A binder for this site on L-threonylcarbamoyladenylate synthase, from unclassified Acidobacteriota, faced a mixed chemical problem. Aromatic and aliphatic side chains lay beside serines, charged groups and exposed loop backbone, and covering such a surface takes water away from polar groups that then need new partners.

Target sequence: MGEDYLAEIIPVSSSKPEDEIISYAANVIRRGELIAFPTDTLYCIAADPFNLSAVGKVFEAKSRAWDRSLPLFVNSIDQVSQLAKDLPSRFYLLAHRYWPGPLAVIVEADSCVPLKVTGNTRRLAVRHPKAVLALRLLEKFGMPLIATSANVSGHPTGKDAHEVNEALGGHISLILDSPVGEQSIATTVDVTVPKWRLIREGAILEEELREFLGD

Starting minibinder: MTKEEREKEEEALARLMHRLFAKQKERNPKWTKERVKEEKRIIQEVFKDNPRASKAYKKFMKLLD

This is the structural model for those sequences.
């Protein structure tokens, strides 16, 4: 068996991720390779959104249609302002109330975001995650990261590093082994349309959003 | 989190929003004077029943004029 059939699996502390391991993972991403890591909801694939080879690898790993956008993790509203063409006040209000946390917001992408990342839609889902491991990876990498569920499209996401390796190990160089959090999947809201639109209900219920936003 | 800490975080957000609105107003032709008014109205509506939070936002929203 060649190394192309297995990912390297490295245990990592979820509460105090070891800096050496985080630095190693960030360097794997900088090389244009994929990693998998657990979040507060599920395992995610991380990749460099500005490396087109890495982006291509994500679509191949997931057997994902190229017309589907890839979501990004960010670690600040300021990072979003550099990725987005237009940010309405509802974006800032949602981010202030729910970030870091289980909310993804779809915004109009700036031209600096590769079209392949947006699936040619010029729409981009962004989230400021709460999971410490995700935050440490973002900090060490120093830029937004692709962060999409670690599964082949239409299949469930593996519950641990072993299951992720079975499903995706031939596509992923490194899996960070730590427990997945117990949070419900992220809610996704689109603010690029008049007012706003719920795309997927998750941890934040539609009724809560209507009470907060007044619609 | 203490009341004082929460108030500092709200003020920091208001300053961030002011900076980012000013940036968009100058660089995005869709951010007309009418658009800025509408965006201010949306913010005020969300905070109409929270006078403590709205004080900081009102102060910084005036800076967009």
């Amino acid at each position: 068996m060649g190394e192309d059939y297995l990912a390297e699996i490295i245990p990592v502390s979820s509460s105090k991720p070891e800096d050496e391991i985080i630095s190693y993972a960030a360097n794997v991403i900088r090389r244009g390779e994929l990693i998998a890591f657990p979040t507060d909801t599920l395992y995610c694939i991380a990749a460099d959104p500005f490396n087109l080879s890495a982006v291509g690898k994500v679509f191949e790993a997931k057997s994902r249609a190229w017309d589907r956008s890839l979501p990004l993790f960010v670690n600040s509203i300021d990072q979003v302002s550099q990725l987005a063409k237009d940010l309405p006040s509802r974006f800032y209000l949602l981010a202030h109330r729910y970030w870091p946390g289980p909310l993804a917001v779809i915004v109009e992408a700036d031209s600096c975001v590769p079209l392949k990342v947006t699936g040619n839609t010029r729409r981009l889902a962004v989230r400021h995650p709460k999971a410490v491991l995700a935050l440490r990876l973002l900090e060490k990498f120093g830029m937004p990261l692709i962060a999409t569920s670690a599964n082949v499209s239409g299949h469930p996401t593996g519950k641990d590093a072993h299951e992720v390796n079975e499903a995706l190990g031939g596509h992923i160089s490194l899996i960070l082994d730590s427990p997945v959090g117990e949070q419900s999947i992220a809610t996704t809201v689109d603010v690029t349309v008049p007012k706003w639109r719920l795309i997927r209900e998750g941890a934040i219920l539609e009724e809560e959003l209507r009470e907060f936003l007044g619609d | 989190m203490t009341k004082e800490e929460r108030e500092k975080e709200e003020e920091a957000l208001a300053r961030l929003m002011h900076r980012l609105f000013a940036k968009q107003k100058e660089r995005n032709p869709k951010w007309t004077k009418e658009r800025v008014k509408e965006e201010k109205r949306i913010i005020q509506e969300v905070f109409k029943d929270n006078p403590r939070a709205s004080k900081a936002y009102k102060k910084f929203m005036k800076l967009l004029d």

All structures and binding effects described here came from computational prediction, not from experiment.

The binder had 65 residues, so every higher number below belongs to the target. Initially, its helix 1 lay against target Y92 and H96, the following loop met D86, and helix 2 covered P88, S89 and L93. Each variant was made from the best design so far, called the parent sequence.

## Variant 1

L13→V and R19→A in helix 1, with N28→P in the loop, were predicted to destabilize the complex severely. L13 had rested on target H96, R19 had formed a salt bridge with D78, and N28 had hydrogen-bonded to D86 and the K85 backbone. No reliable pose emerged, perhaps because alanine and proline could not supply those polar interactions.

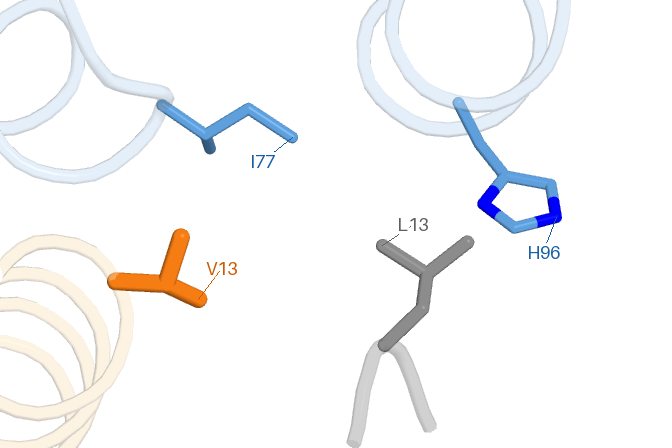
L13→V laid onto the parent's pose near target I77 and H96, with the old side chain gray, the new one orange and target residues blue. Throughout, dashed lines are the polar contacts of just the one model drawn; the discussion ignores those that don't recur across predictions.

## Variant 2

The pair L13→M and I43→T came out far behind in the prediction. Leucine against target H96 became a more flexible chain, and helix 2's isoleucine against S89 became smaller and more polar. The model could not place the binder with confidence, leaving the cause unresolved.

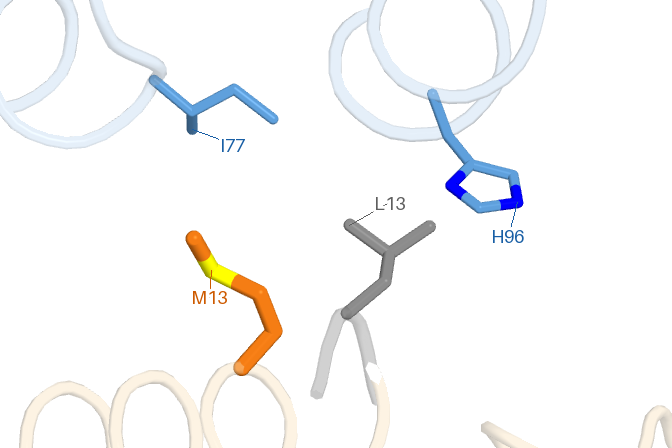
L13→M superimposed on the parent's pose, beside target I77 and H96.

## Variant 3

For E9→S and L20→E in helix 1, with S54→T in helix 3, the predicted effect was strongly positive. Position 9, previously without a steady partner, now hydrogen-bonded to target H96 through both backbone and side chain. E20 kept leucine's contact with Y92 and added a hydrogen bond to S81, while position 54 stayed out of the interface. The new bonds plausibly helped, although the whole pose also shifted. This became the parent sequence.

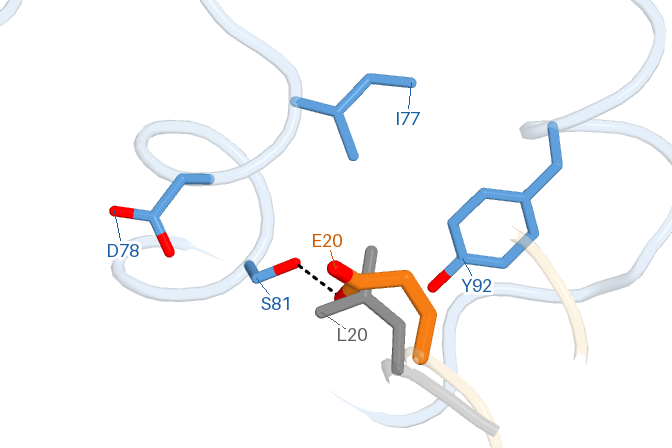
L20→E among target I77, D78, S81 and Y92.

## Variant 4

With L16→Y and H18→F in helix 1, the design was much less likely to bind, by the model. L16 had only grazed target I77, whereas tyrosine lay against I77 and Y92 and hydrogen-bonded to D78. Position 18 made no lasting contact. Losses elsewhere, at binder L13 and R35, may have outweighed the local gain.

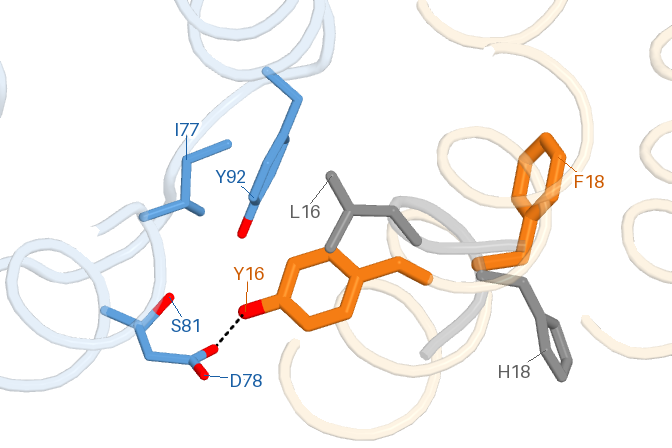
L16→Y and H18→F with target I77, D78, S81 and Y92.

## Variant 5

Combining L16→Y with F47→L in helix 2 and L63→E in helix 3 had a strongly negative predicted effect. Y16 reached target I77, Y92 and H96, but hydrogen bonds from S9 to H96 and E20 to S81 disappeared, a possible cost. Neither 47 nor 63 steadily touched the target, before or after.

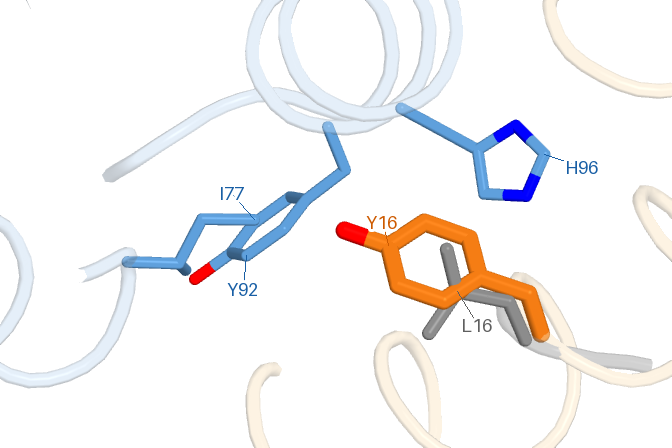
L16→Y near target I77, Y92 and H96, with the parent laid onto the new pose.

## Variant 6

Q24→L and R27→N in helix 1, plus E39→K in helix 2, fell far behind in the prediction. Q24 had hydrogen-bonded to target Y92 and the L87 backbone, and E39 to the side chain and backbone of S89. R27 had merely brushed S81. Neither leucine's side chain nor lysine's can accept hydrogen bonds, which may explain why no convincing pose remained.

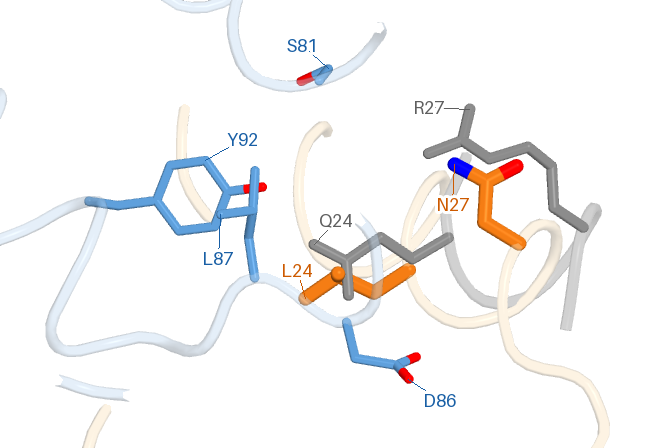
Q24→L and R27→N placed on the parent's pose, with target S81, D86, L87 and Y92.

## Variant 7

The substitutions Q24→V, E38→Y and E39→T were predicted to destabilize the complex greatly. Besides altering the same two hydrogen-bonding positions, they removed the charge with which helix 2's E38 had paired with target R90. The binder's placement became uncertain; threonine may have been too short to replace glutamate at S89.

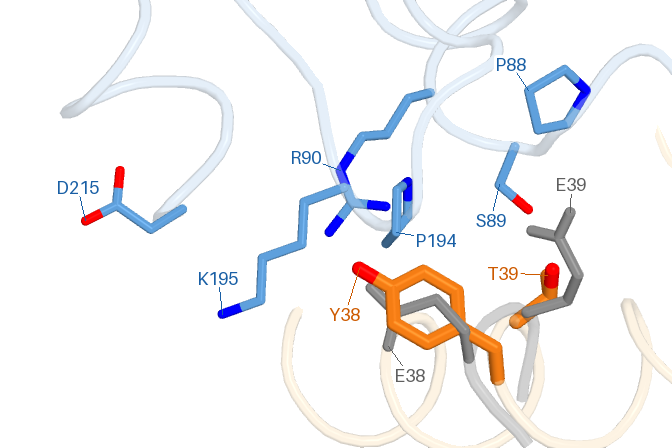
E38→Y and E39→T overlaid on the parent's pose, near target P88, S89 and R90.

## Variant 8

Q24→M with I42→F came out behind in the prediction. Methionine contacted target S81, D86 and L87 but lacked glutamine's hydrogen bonds. In helix 2, F42 added L93 to isoleucine's contacts with S89 and R90. The extra nonpolar contact apparently did not repay the lost polar bonds, including one from binder R35 to L87.

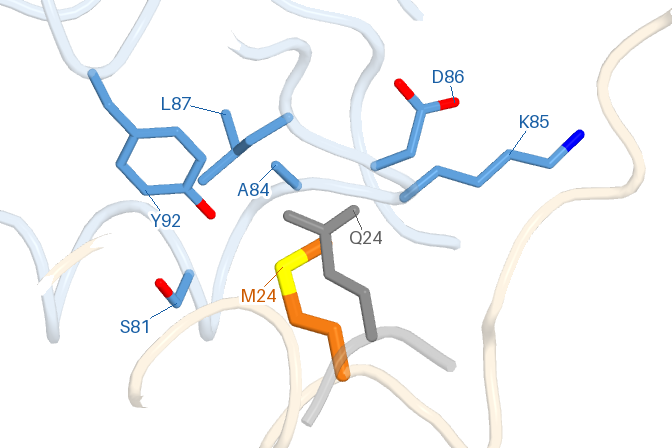
Q24→M beside target S81, D86, L87 and Y92.

## Variant 9

By the model, F21→T, R27→W and E38→Q made binding far less likely. Helix 1's F21 had covered target P88, S89 and Y92, while the small threonine scarcely reached Y92. Q38 gave up the salt bridge to R90, and W27 only skimmed A84. Either loss could have mattered.

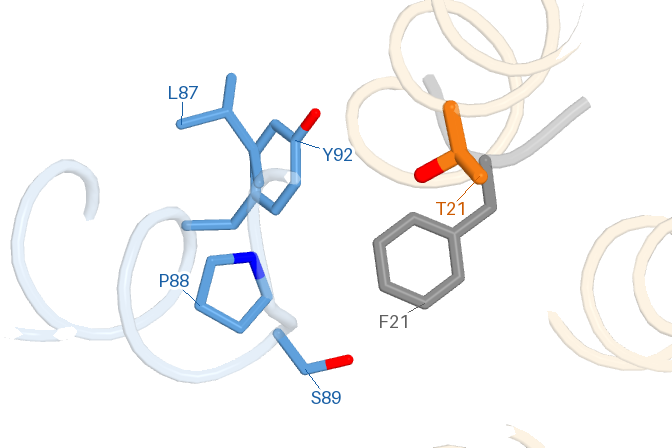
F21→T facing target L87, P88, S89 and Y92.

## Variant 10

L16→Y, paired with K40→L in helix 2, was predicted to stabilize the complex. Position 16 exchanged a glancing contact with target I77 for packing against Y92, while position 40 had no steady partner. Binder L13 and M17 gained L93, and N28 regained a hydrogen bond to D86, although E20 lost S81 and Y92. Given variants 4 and 5, tyrosine's value seemed to depend on its companions. Both substitutions entered the parent sequence.

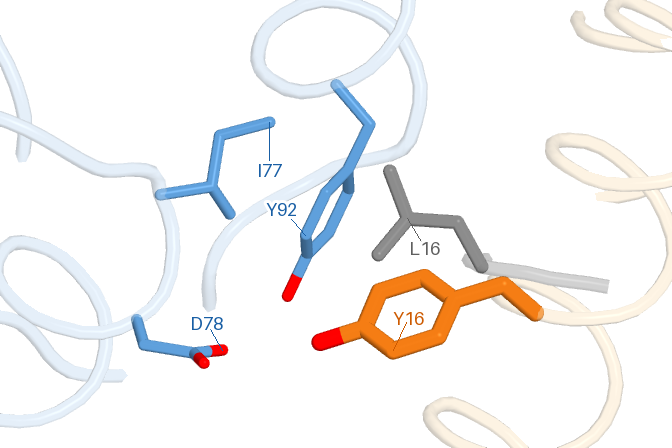
L16→Y with target I77, D78 and Y92.

## Variant 11

Together, L13→Q, F21→L and I42→V left the prediction essentially unchanged. L21 preserved phenylalanine's contacts, and V42 kept target R90 while adding S89. Q13 surrendered most of leucine's packing, but binder Y16 and M17 now met H96, possibly compensating. The parent sequence was retained.

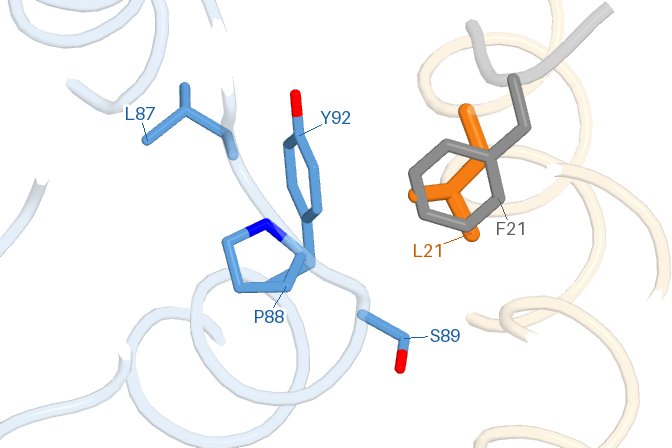
F21→L against target P88, S89 and Y92.

## Variant 12

The predicted effect of F21→Y and V46→P was sharply negative. V46 had occupied a hydrophobic patch formed by target L93, F212 and L213. Proline may have distorted helix 2 there, while tyrosine brought a hydroxyl to the ring that had covered P88 and Y92. No trustworthy pose was available to separate these explanations.

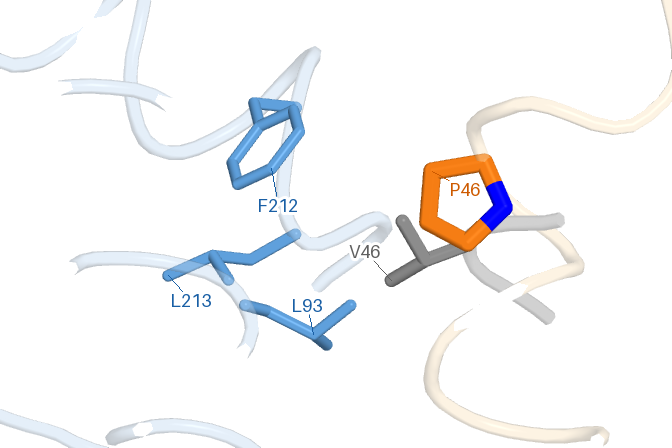
V46→P at target L93, F212 and L213.

## Variant 13

A design carrying M17→Q, F21→K and E39→P was far less likely to bind, by the model, and had no well-defined pose. M17 and F21 had formed a nonpolar face over target S89 and Y92. Making that face polar, while replacing E39's carboxylate with a helix-breaking residue, probably compromised both contacting helices.

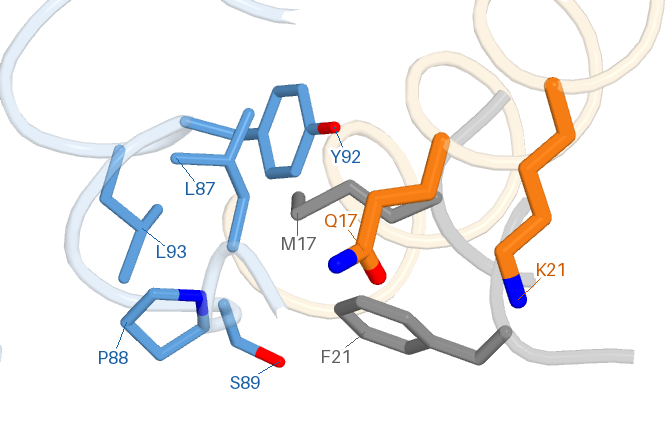
M17→Q and F21→K with target P88, S89, Y92 and L93.

## Variant 14

W31→N, E39→A and I42→R finished far behind in the prediction. The loop's W31 had hydrogen-bonded to target D86 and lain against D86 and L87. Alanine could not reproduce E39's side-chain bonds to S89, and arginine put positive charge where I42 had touched R90. Repulsion was plausible, but the modelled pose was too uncertain to tell.

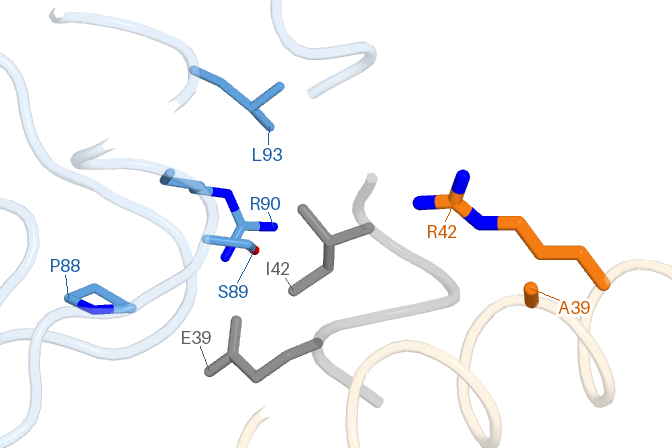
E39→A and I42→R set onto the parent's pose, near target P88, S89, R90 and L93.

## Variant 15

The reversion Y16→L, with I43→G and F47→L in helix 2, came out ahead in the prediction. L16 only lightly touched target Y92, G43 loosened its contact with S89, and L47 kept phenylalanine's contact with L93. Smaller side chains may have let helix 2 settle closer, since E39 gained a backbone hydrogen bond to S89 and I42 also reached that serine. All three passed into the parent sequence.

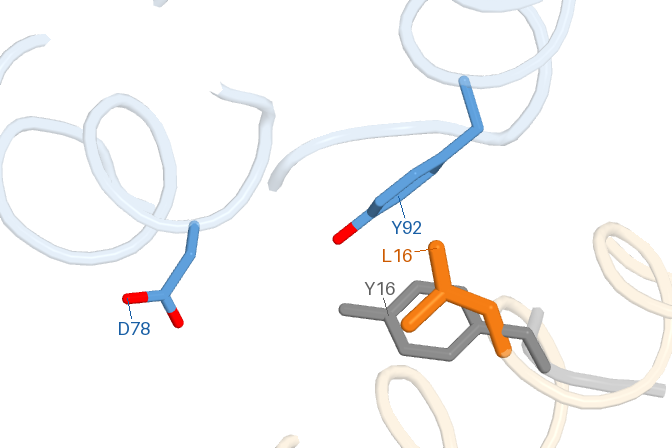
Y16→L beside target D78 and Y92.

## Variant 16

L13→F and F21→M were predicted to destabilize the complex substantially. F13 kept leucine's contacts with target Y92, L93 and H96, but M21 held only Y92, abandoning P88 and S89. That reduced coverage, along with lost hydrogen bonds from binder S9 and N28, offered a likely explanation.

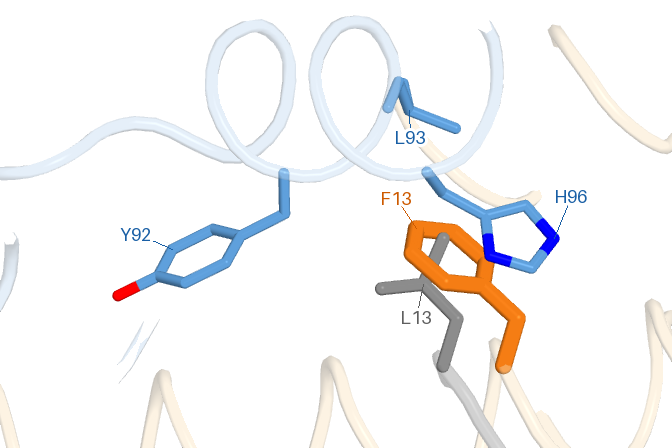
L13→F among target Y92, L93 and H96.

## Variant 17

For E10→M, L13→V and L40→F, the predicted effect was large and negative. In helix 1, M10 engaged target H96 more than glutamate had, while the shorter V13 no longer reached L93. Position 40 still just brushed S89. These modest changes did not readily explain so large a decline.

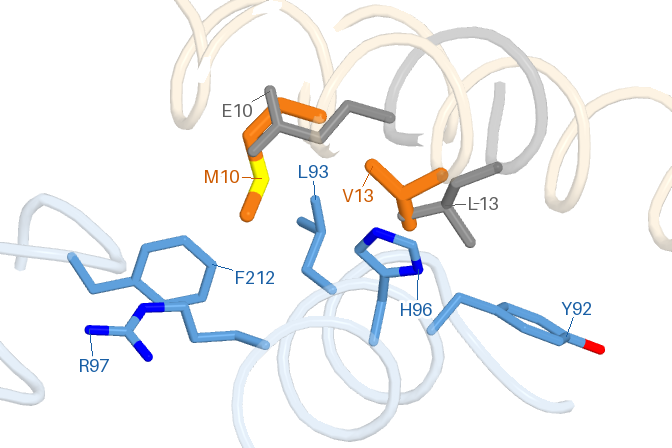
L13→V and E10→M near target Y92, L93 and H96.

## Variant 18

E20→H, W31→F and V46→H put the design far behind in the prediction. In a different pose, H20 moved from target Y92 to S81, D86 and L87, and F31 lost tryptophan's hold on D86. H46 left L93 and L213 for R97 and E211 while keeping F212, suggesting that histidine suited the hydrophobic patch poorly.

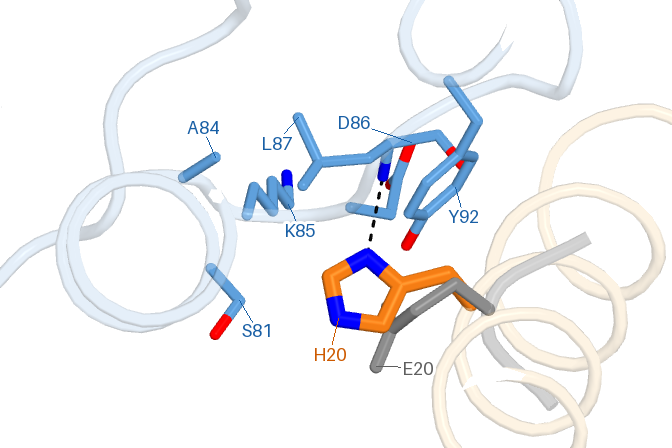
E20→H near target S81, D86, L87 and Y92, with the parent superimposed on the new pose.

## What the predictions favored

Variant 15 was the best design overall, predicted to be far ahead of the start. It carried E9→S, L20→E, K40→L, I43→G, F47→L and S54→T.

Final sequence: MTKEEREKSEEALARLMHREFAKQKERNPKWTKERVKEELRIGQEVLKDNPRATKAYKKFMKLLD

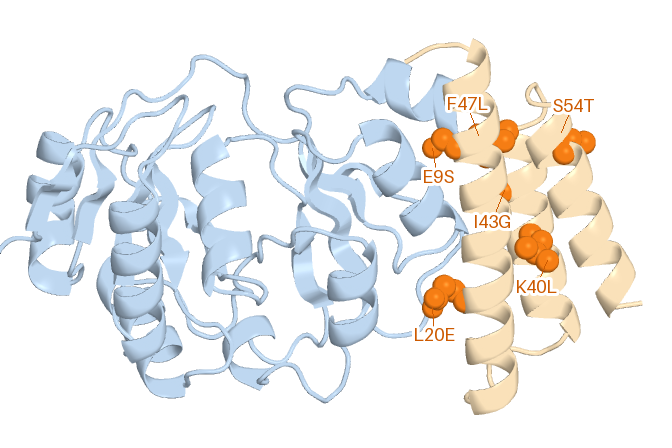
The final complex, with the target pale blue, the binder pale orange and side chains differing from the start as orange spheres.

Because substitutions always came in groups, individual preferences remained inferences. The predictions favored a nonpolar center: binder L13, M17 and F21 around target Y92, I42 against S89 and R90, and V46 and L47 on L93, with V46 also reaching F212 and L213. Leucine at 21, valine at 42 and even glutamine at 13 were tolerated together.

Around that center, they favored hydrogen-bonding side chains: serine at 9 for target H96, asparagine at 28 and tryptophan at 31 for D86, and glutamate at 39 for S89. Every variant that replaced E39 lacked a dependable pose. The predictions disfavored designs with proline in helix 2, nonpolar replacements for Q24, or more polar residues at 21 and 46. Extra bulk was no reliable route to better predicted binding, especially when hydrogen bonds were lost along the way.